User: The target is a RusA-like resolvase from unclassified Caudoviricetes.

Target sequence: MARAGASARAGAPVVPVRSEDPSGEELSSMLGTLRAAREELPLVDYFCIHPSDWDGTRLSLNDRLHFRANADRTKFWRELSGILGRRIRARLSRGRVEVVYRFPDERRREVSNLQSTSKAILDGIVDAGIYPDDDDRHMIGPENLRDPVNGPHRVTVLLYGVP

Starting minibinder: MKREDLEEYFREELEEFREVLESGRYRLVEAKYNPGSGLYFLLKNKEDGSETLFVLRKPKSKEEARRILEEFKERYRR

The two are predicted to dock like this:
């Protein structure tokens, strides 16, 4: 809605409307398209990584790591995901990945802070050739989820996609 | 590596892994030391064929890694 004062016809500069916000019709189309894109990608396979030293390997936005430690932990997840990924036969043109984190207790945690771990895992999956790339044309996600079951640390990687 | 250190390592790092192996649900595919990843054990689920990987704390040296792998082979040889 324009916020022009008395009138734009009076020669005053037109105040820009907030046209940057989506309309109701645009929102409906956007949601329909995004939902369909997700739903057409079936689960194809999965793998698990059981790190005995979770605290020493996790990548979290809340950790203030020296750059070498960060690089080492990135390599850890990327290499292991590559090892597991190379044993998976699926070759997918596009897909969706969910990374499910199991914790040993019910303490509140923000799995969104583990995006760097999930990114390293996805890089390993791409290295393995399961997906051609991790850009937005080929990949939805990764989505970080909390395992509803408590237990020793485990990371379950769910692979969705189409040939 | 002293005997006591090795026993502590197996108790703390391998307890969950030992229980998984003794469950009978998994087959050991590969066990090896990787300098970038540490000491890993790749298992295959016998029922659905999915694969899972256990990664232990990085050993202090290649010699420690070798001794842990040798002890594992002796303890779980079947």
């Amino acid at each position: 809605m324009a916020r022009a004062g008395a009138s734009a016809r009076a020669g005053a500069p037109v105040v820009p409307v907030r046209s940057e916000d989506p309309s109701g019709e645009e929102l409906s189309s956007m949601l329909g398209t995004l939902r369909a894109a997700r739903e057409e990608l079936p689960l194809v396979d999965y793998f698990c990584i059981h790190p005995s030293d979770w605290d020493g390997t996790r990548l979290s936005l809340n950790d203030r790591l020296h750059f070498r430690a960060n690089a080492d932990r990135t390599k850890f997840w990327r290499e292991l995901s590559g090892i597991l990924g190379r044993r998976i036969r699926a070759r997918l043109s596009r897909g969706r990945v969910e990374v499910v984190y199991r914790f040993p207790d019910e303490r509140r945690r923000e799995v969104s802070n583990l995006q760097s771990t999930s990114k390293a895992i996805l890089d390993g999956i791409v290295d393995a050739g399961i997906y051609p790339d991790d850009d937005d044309r080929h990949m939805i996600g990764p989505e970080n989820l909390r395992d509803p079951v408590n237990g020793p640390h485990r990371v379950t990687v769910l692979l969705y996609g189409v040939p | 590596m002293k005997r006591e250190d090795l026993e502590e390592y197996f108790r703390e790092e391998l307890e969950e892994f030992r229980e998984v192996l003794e469950s009978g649900r998994y087959r050991l595919v590969e066990a090896k030391y990787n300098p970038g990843s540490g000491l890993y054990f790749l298992l295959k689920n016998k029922e659905d064929g999915s694969e899972t990987l256990f990664v232990l704390r990085k050993p202090k040296s290649k010699e420690e890694a070798r001794r842990i792998l040798e002890e594992f082979k002796e303890r779980y040889r079947r």

Advisor: All structures and changes in binding discussed here are predictions, not measurements.

User: What does replacing the binder's Val55 with Phe do?

Advisor: Val55, on strand 3, has no assignable contacts because the starting binder cannot be placed reliably. The variant ranks worse. Its placement is also uncertain, so contacts offer no explanation.

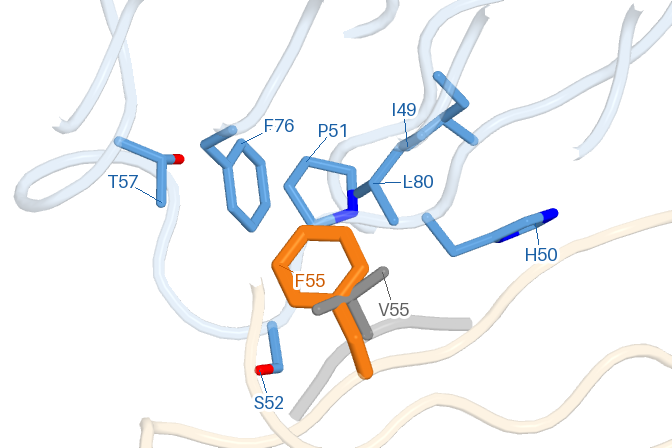
Val55 to Phe near target His50, Ser52, Phe76 and Leu80, with the old side chain gray, the new one orange and target residues blue. Throughout, dashed lines are the polar contacts of just the one model drawn; only those that persist from model to model count as bonds in the text.

User: And Gly36 to Ser?

Advisor: This loop glycine likewise has no assignable partners. The variant is a far better predicted binder and becomes the parent sequence, the basis for further replacements. The binder now docks confidently, although Ser36 makes no consistent target contact. Serine is less flexible than glycine, so it may help by steadying the loop.

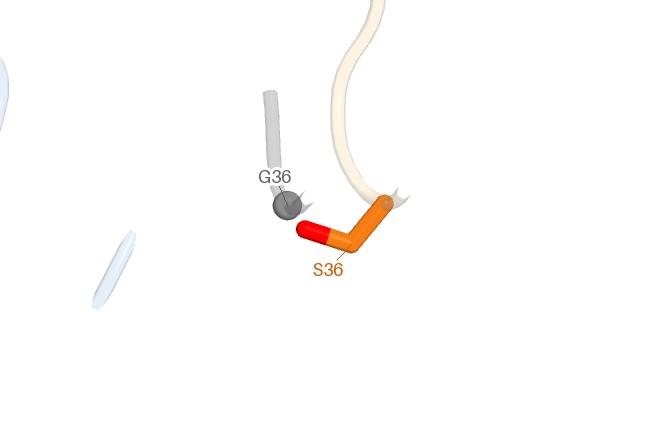
Gly36 to Ser, with the old binder overlaid on the new pose and no target residue close enough to draw.

User: What about Phe54 to Asp?

Advisor: Phe54, on strand 3, rests against target His50. The replacement is predicted to destabilize the complex greatly. Aspartate still touches His50, while contacts shift elsewhere, with binder Glu13 losing target Ser52. A small, charged group probably covers the histidine ring less well than an aromatic one.

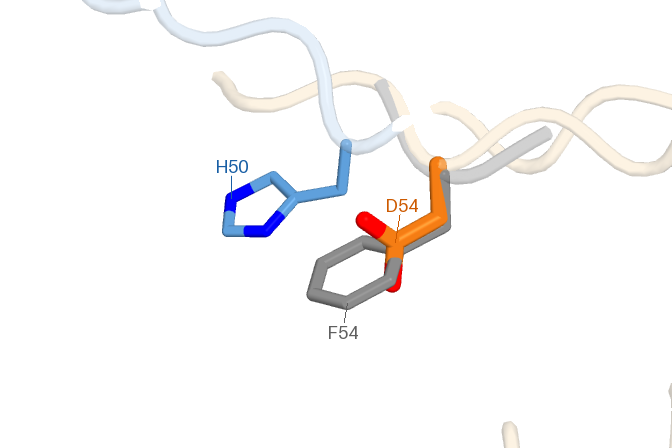
Phe54 to Asp beside target His50.

User: How does Arg57 to Met fare?

Advisor: Loop residue Arg57 forms a salt bridge with target Asp53 and a backbone hydrogen bond to target Ser52. This variant ranks far worse. Methionine keeps the backbone bond but loses Asp53, and binder Thr52 trades its hydrogen bonds for packing. These losses may contribute, without showing that any one bond is essential.

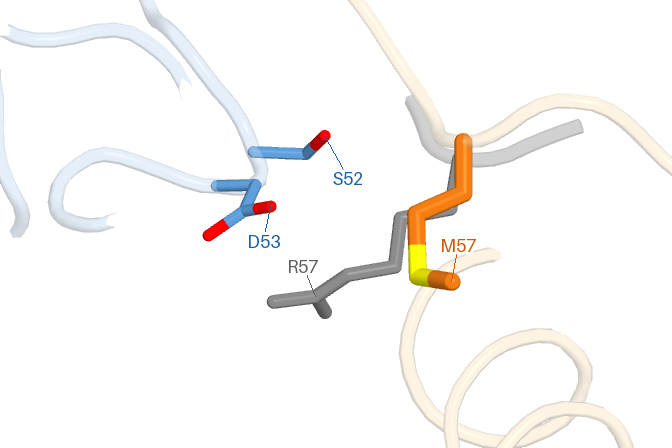
Arg57 to Met with target Ser52 and Asp53.

User: What happens with Thr52 to His?

Advisor: Binder Thr52, on strand 3, hydrogen-bonds to target His50 and the backbone of target Cys48. Histidine is predicted to stabilize the complex and joins the parent sequence. It gives up the Cys48 bond, keeps the His50 bond and packs against both residues, while binder Glu51 gains a backbone bond with Cys48. The ring probably adds contact surface and helps the binder and target strands pair.

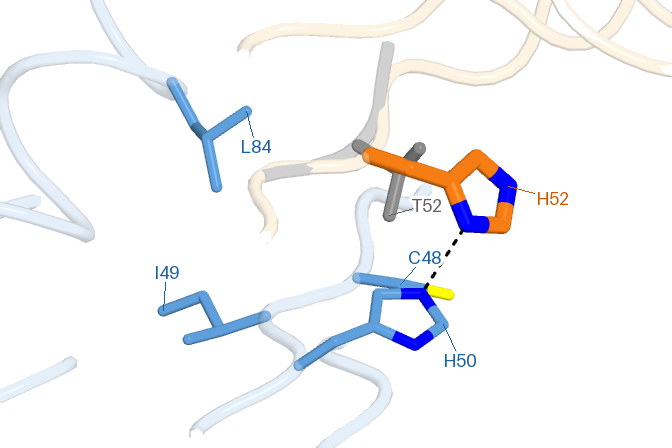
Thr52 to His among target Cys48, Ile49, His50 and Leu84.

User: And Asp48 to Val together with Leu53 to Trp?

Advisor: Loop residue Asp48 hydrogen-bonds to target Tyr46. Leu53, on strand 3, pairs its backbone with target Cys48 and His50 and leans on Leu80 and Leu84 of the target helix. The variant is a far poorer predicted binder, with no reliable docking. Tryptophan may be too large for the space between strand and helix, though the two replacements' effects cannot be separated.

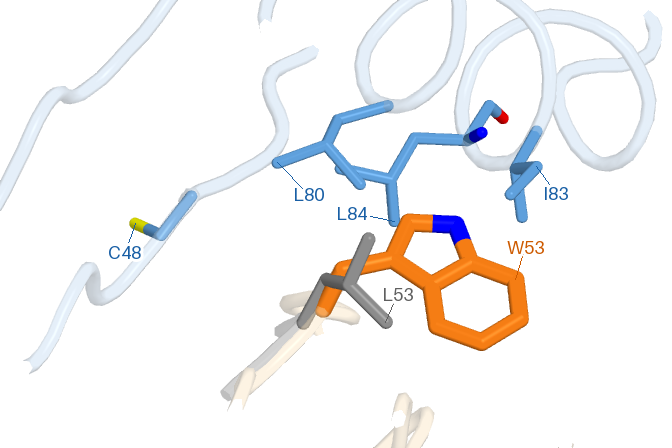
Leu53 to Trp, overlaid on the parent's pose, with target Cys48, Leu80, Ile83 and Leu84.

User: What about Val29 to Leu with Val55 to Trp?

Advisor: Val29, on strand 1, grazes target Arg87. Val55 pairs its backbone with target His50 and Ser52 and touches target Phe76 and Leu80. The combination ranks worse. Both new residues keep those contacts, and tryptophan also reaches target Pro51, Asp53 and Thr57. Since Phe55 also ranks worse, bulk here may be unfavorable despite the added contact, but Leu29 could contribute.

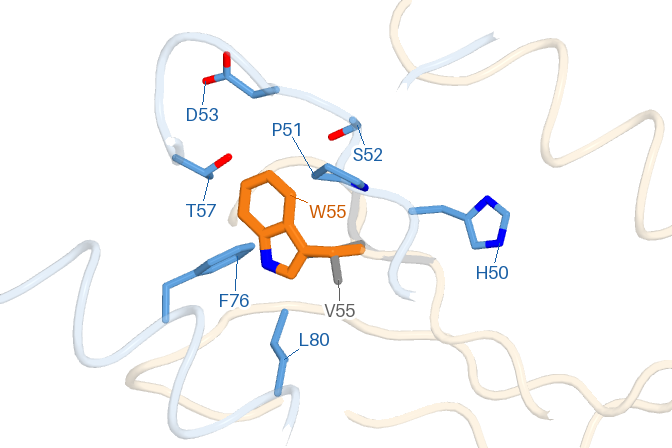
Val55 to Trp amid target His50, Pro51, Ser52, Asp53, Thr57, Phe76 and Leu80.

User: How does Glu51 to Met compare?

Advisor: Glu51, on strand 3, bonds backbone to backbone with target Cys48 and forms a salt bridge with target Arg87. The variant ranks about the same, so the parent sequence stays. Methionine retains the backbone bond and lies against Arg87, while binder Glu30 takes over the salt bridge, possibly compensating.

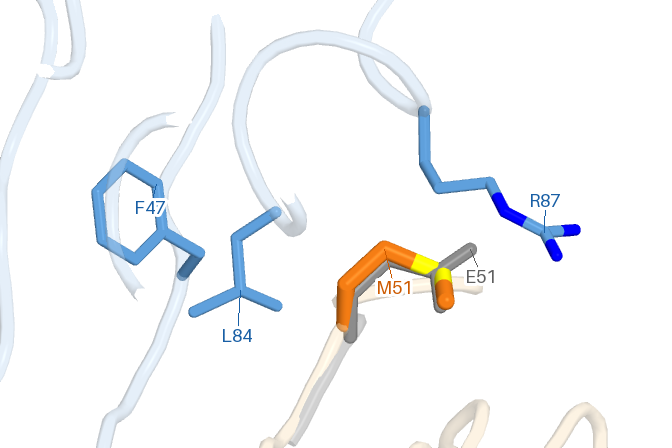
Glu51 to Met near target Phe47, Leu84 and Arg87.

User: And Phe54 to Asn?

Advisor: The parent's phenylalanine lies against target His50. Asparagine makes a far poorer predicted binder. It still meets His50, but binder Tyr40 loses target Leu80, as it does with Asp54. Because asparagine is neutral, losing the large hydrophobic ring explains both results better than charge does.

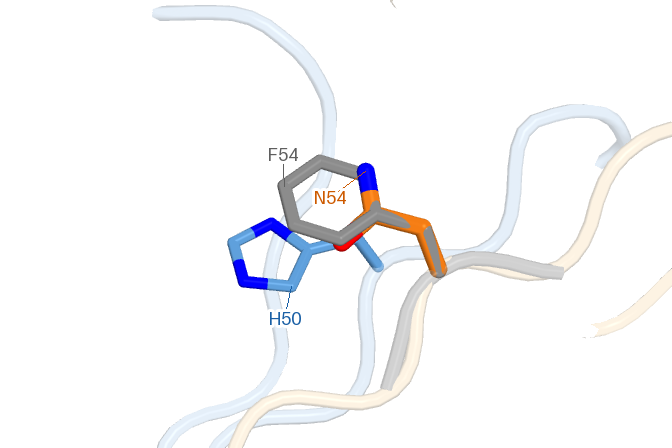
Phe54 to Asn beside target His50.

User: What does Pro35 to Gly do?

Advisor: Pro35 sits in a loop without lasting target contact. The ranking is essentially unchanged, and proline stays. Glycine finds no steady partner either, suggesting that the interface depends little on this ring.

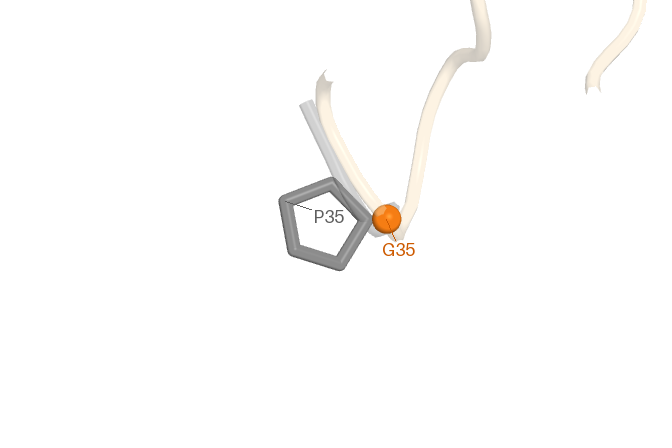
Pro35 to Gly, with no target residue near enough to show.

User: What about Leu53 to Tyr?

Advisor: Leu53 pairs with the target strand while its side chain meets target Leu80 and Leu84. Tyrosine is predicted to destabilize the complex severely, and the binder can no longer be placed with confidence. Together with the Trp53 variant, this suggests that the hydrophobic patch lacks room for a large aromatic ring.

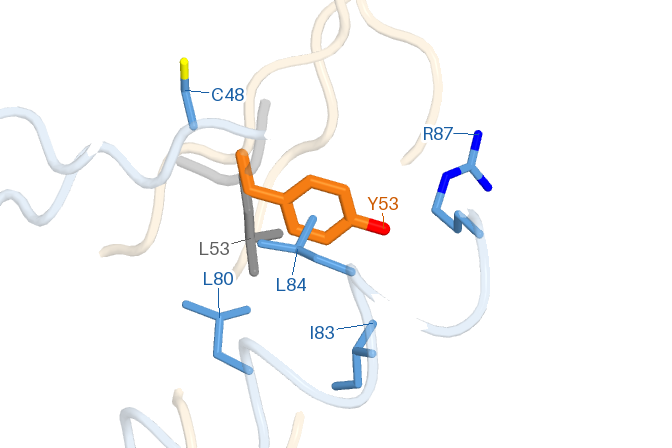
Leu53 to Tyr with target Cys48, Leu80, Ile83, Leu84 and Arg87.

User: And Glu13 to Tyr?

Advisor: Glu13, on helix 1, touches and hydrogen-bonds to target Ser52. The variant is a poorer predicted binder. Tyrosine only brushes Ser52, and binder Arg57 loses packing against target Asp53, although binder Glu16 gains a salt bridge with target Arg102. The rigid ring may fit this polar loop less well.

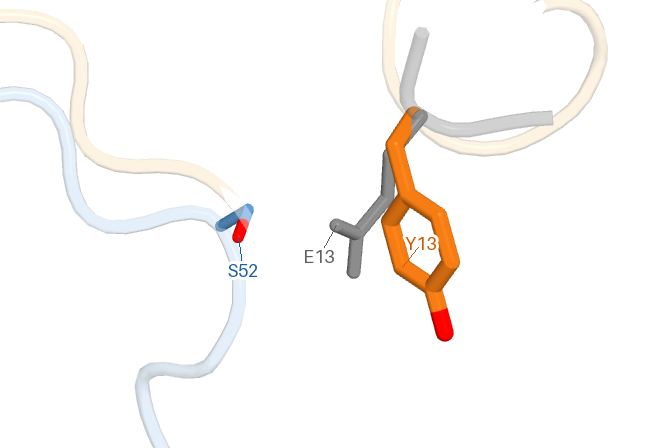
Glu13 to Tyr near target Ser52.

User: How does Arg57 to Tyr fare?

Advisor: Arg57 has its backbone bond to target Ser52 and its salt bridge with target Asp53. This variant ranks far worse. Tyrosine keeps the backbone bond and touches Asp53 without pairing charges. As with methionine, a large neutral side chain may sit poorly beside that aspartate.

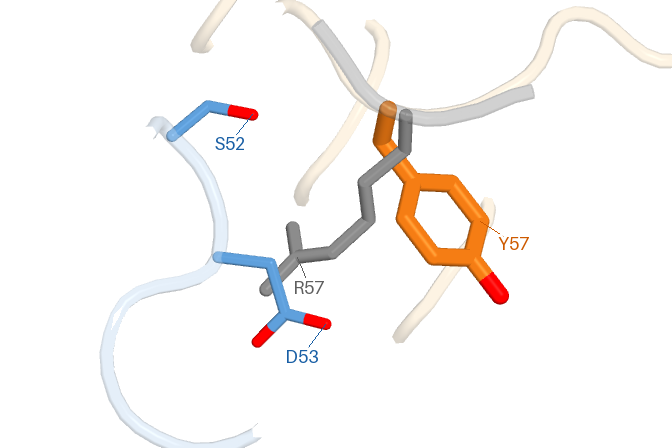
Arg57 to Tyr with target Ser52 and Asp53.

User: What about Leu42 to Tyr plus His52 to Lys?

Advisor: Leu42, on strand 2, contacts target Arg87, and His52 engages target Cys48 and His50. Together the replacements are predicted to destabilize the complex greatly, leaving no dependable pose. Tyrosine might crowd the target helix, or lysine might miss histidine's ring contacts, but neither is tested alone.

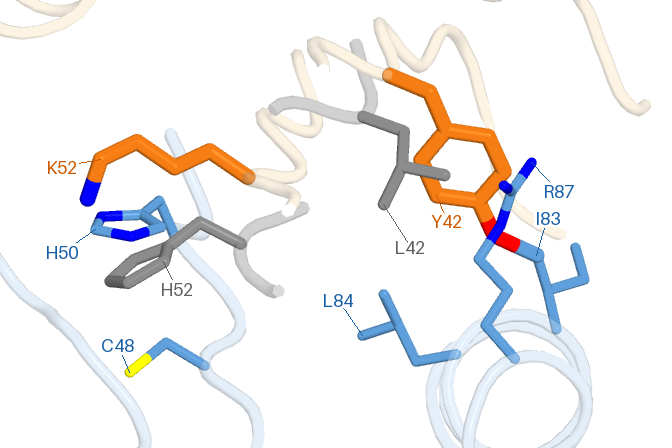
Leu42 to Tyr and His52 to Lys with target Cys48, His50, Ile83, Leu84 and Arg87.

User: And Asp48 to Ser?

Advisor: Asp48 hydrogen-bonds to target Tyr46. The variant is a comparable predicted binder and is not carried forward. Serine only skims Tyr46, and binder Ser50 also loses its hydrogen bond to it, so these bonds may matter little or be offset by contacts gained along the target helix.

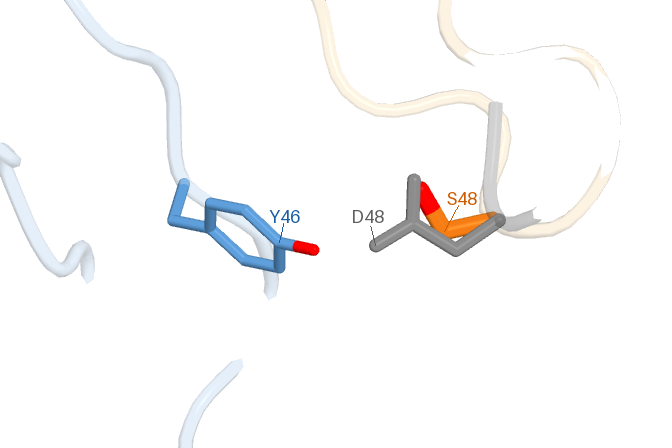
Asp48 to Ser beside target Tyr46.

User: What happens with Asp48 to Thr and Arg57 to Pro?

Advisor: Asp48 bonds to target Tyr46, and Arg57 to target Ser52 and Asp53. The variant ranks better and becomes the parent sequence. Threonine has only slight contact with Tyr46, and proline rests on Ser52 with neither of arginine's bonds. Binder Glu13 leaves Ser52, while binder Glu16 gains target Arg102 and Pro152. The Asp53 salt bridge is therefore dispensable here. Compact, rigid proline may shape the loop favorably, but neither replacement can be credited alone.

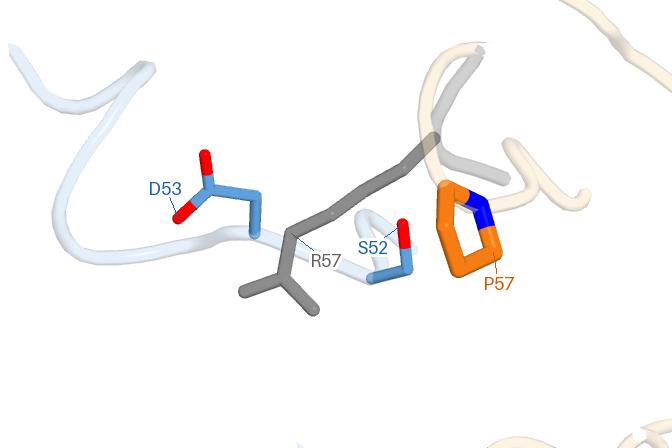
Arg57 to Pro with target Ser52 and Asp53.

User: Which design ranks best overall?

Advisor: The one combining Gly36 to Ser, Asp48 to Thr, Thr52 to His and Arg57 to Pro. It is a far better predicted binder than the start, with a confidently modelled interface.

Its sequence: MKREDLEEYFREELEEFREVLESGRYRLVEAKYNPSSGLYFLLKNKETGSEHLFVLPKPKSKEEARRILEEFKERYRR

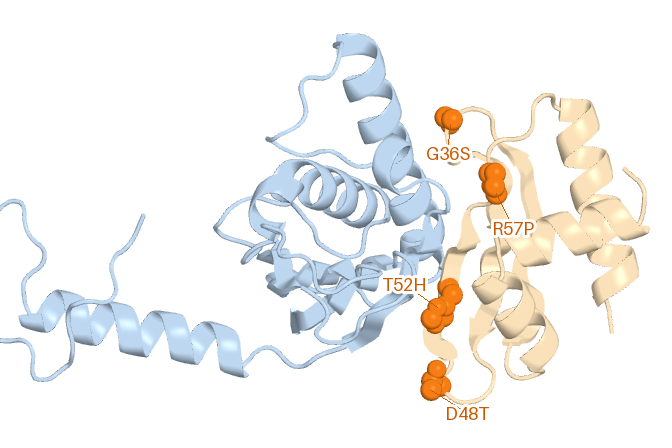
The whole final complex, with the target pale blue, the binder pale orange and side chains that differ from the start as orange spheres.

User: What does this target want from a binder?

Advisor: The predictions favor a strand whose backbone, at binder positions 51, 53 and 55, pairs with target Cys48, His50 and Ser52. On one face, modest aliphatic side chains, Leu53 and Val55, meet target Phe76, Leu80 and Leu84. On the other, the rings of His52 and Phe54 lie against target His50. Binder Leu42 and Glu51 contact target Arg87, though methionine serves about as well at 51.

In the binder's loops, the predictions favor Ser36 over glycine, and Pro57 together with Thr48, while tolerating Gly35 or Ser48. They disfavor aromatic residues at 53 and probably 55, small polar residues at 54, tyrosine at 13, and methionine or tyrosine at 57.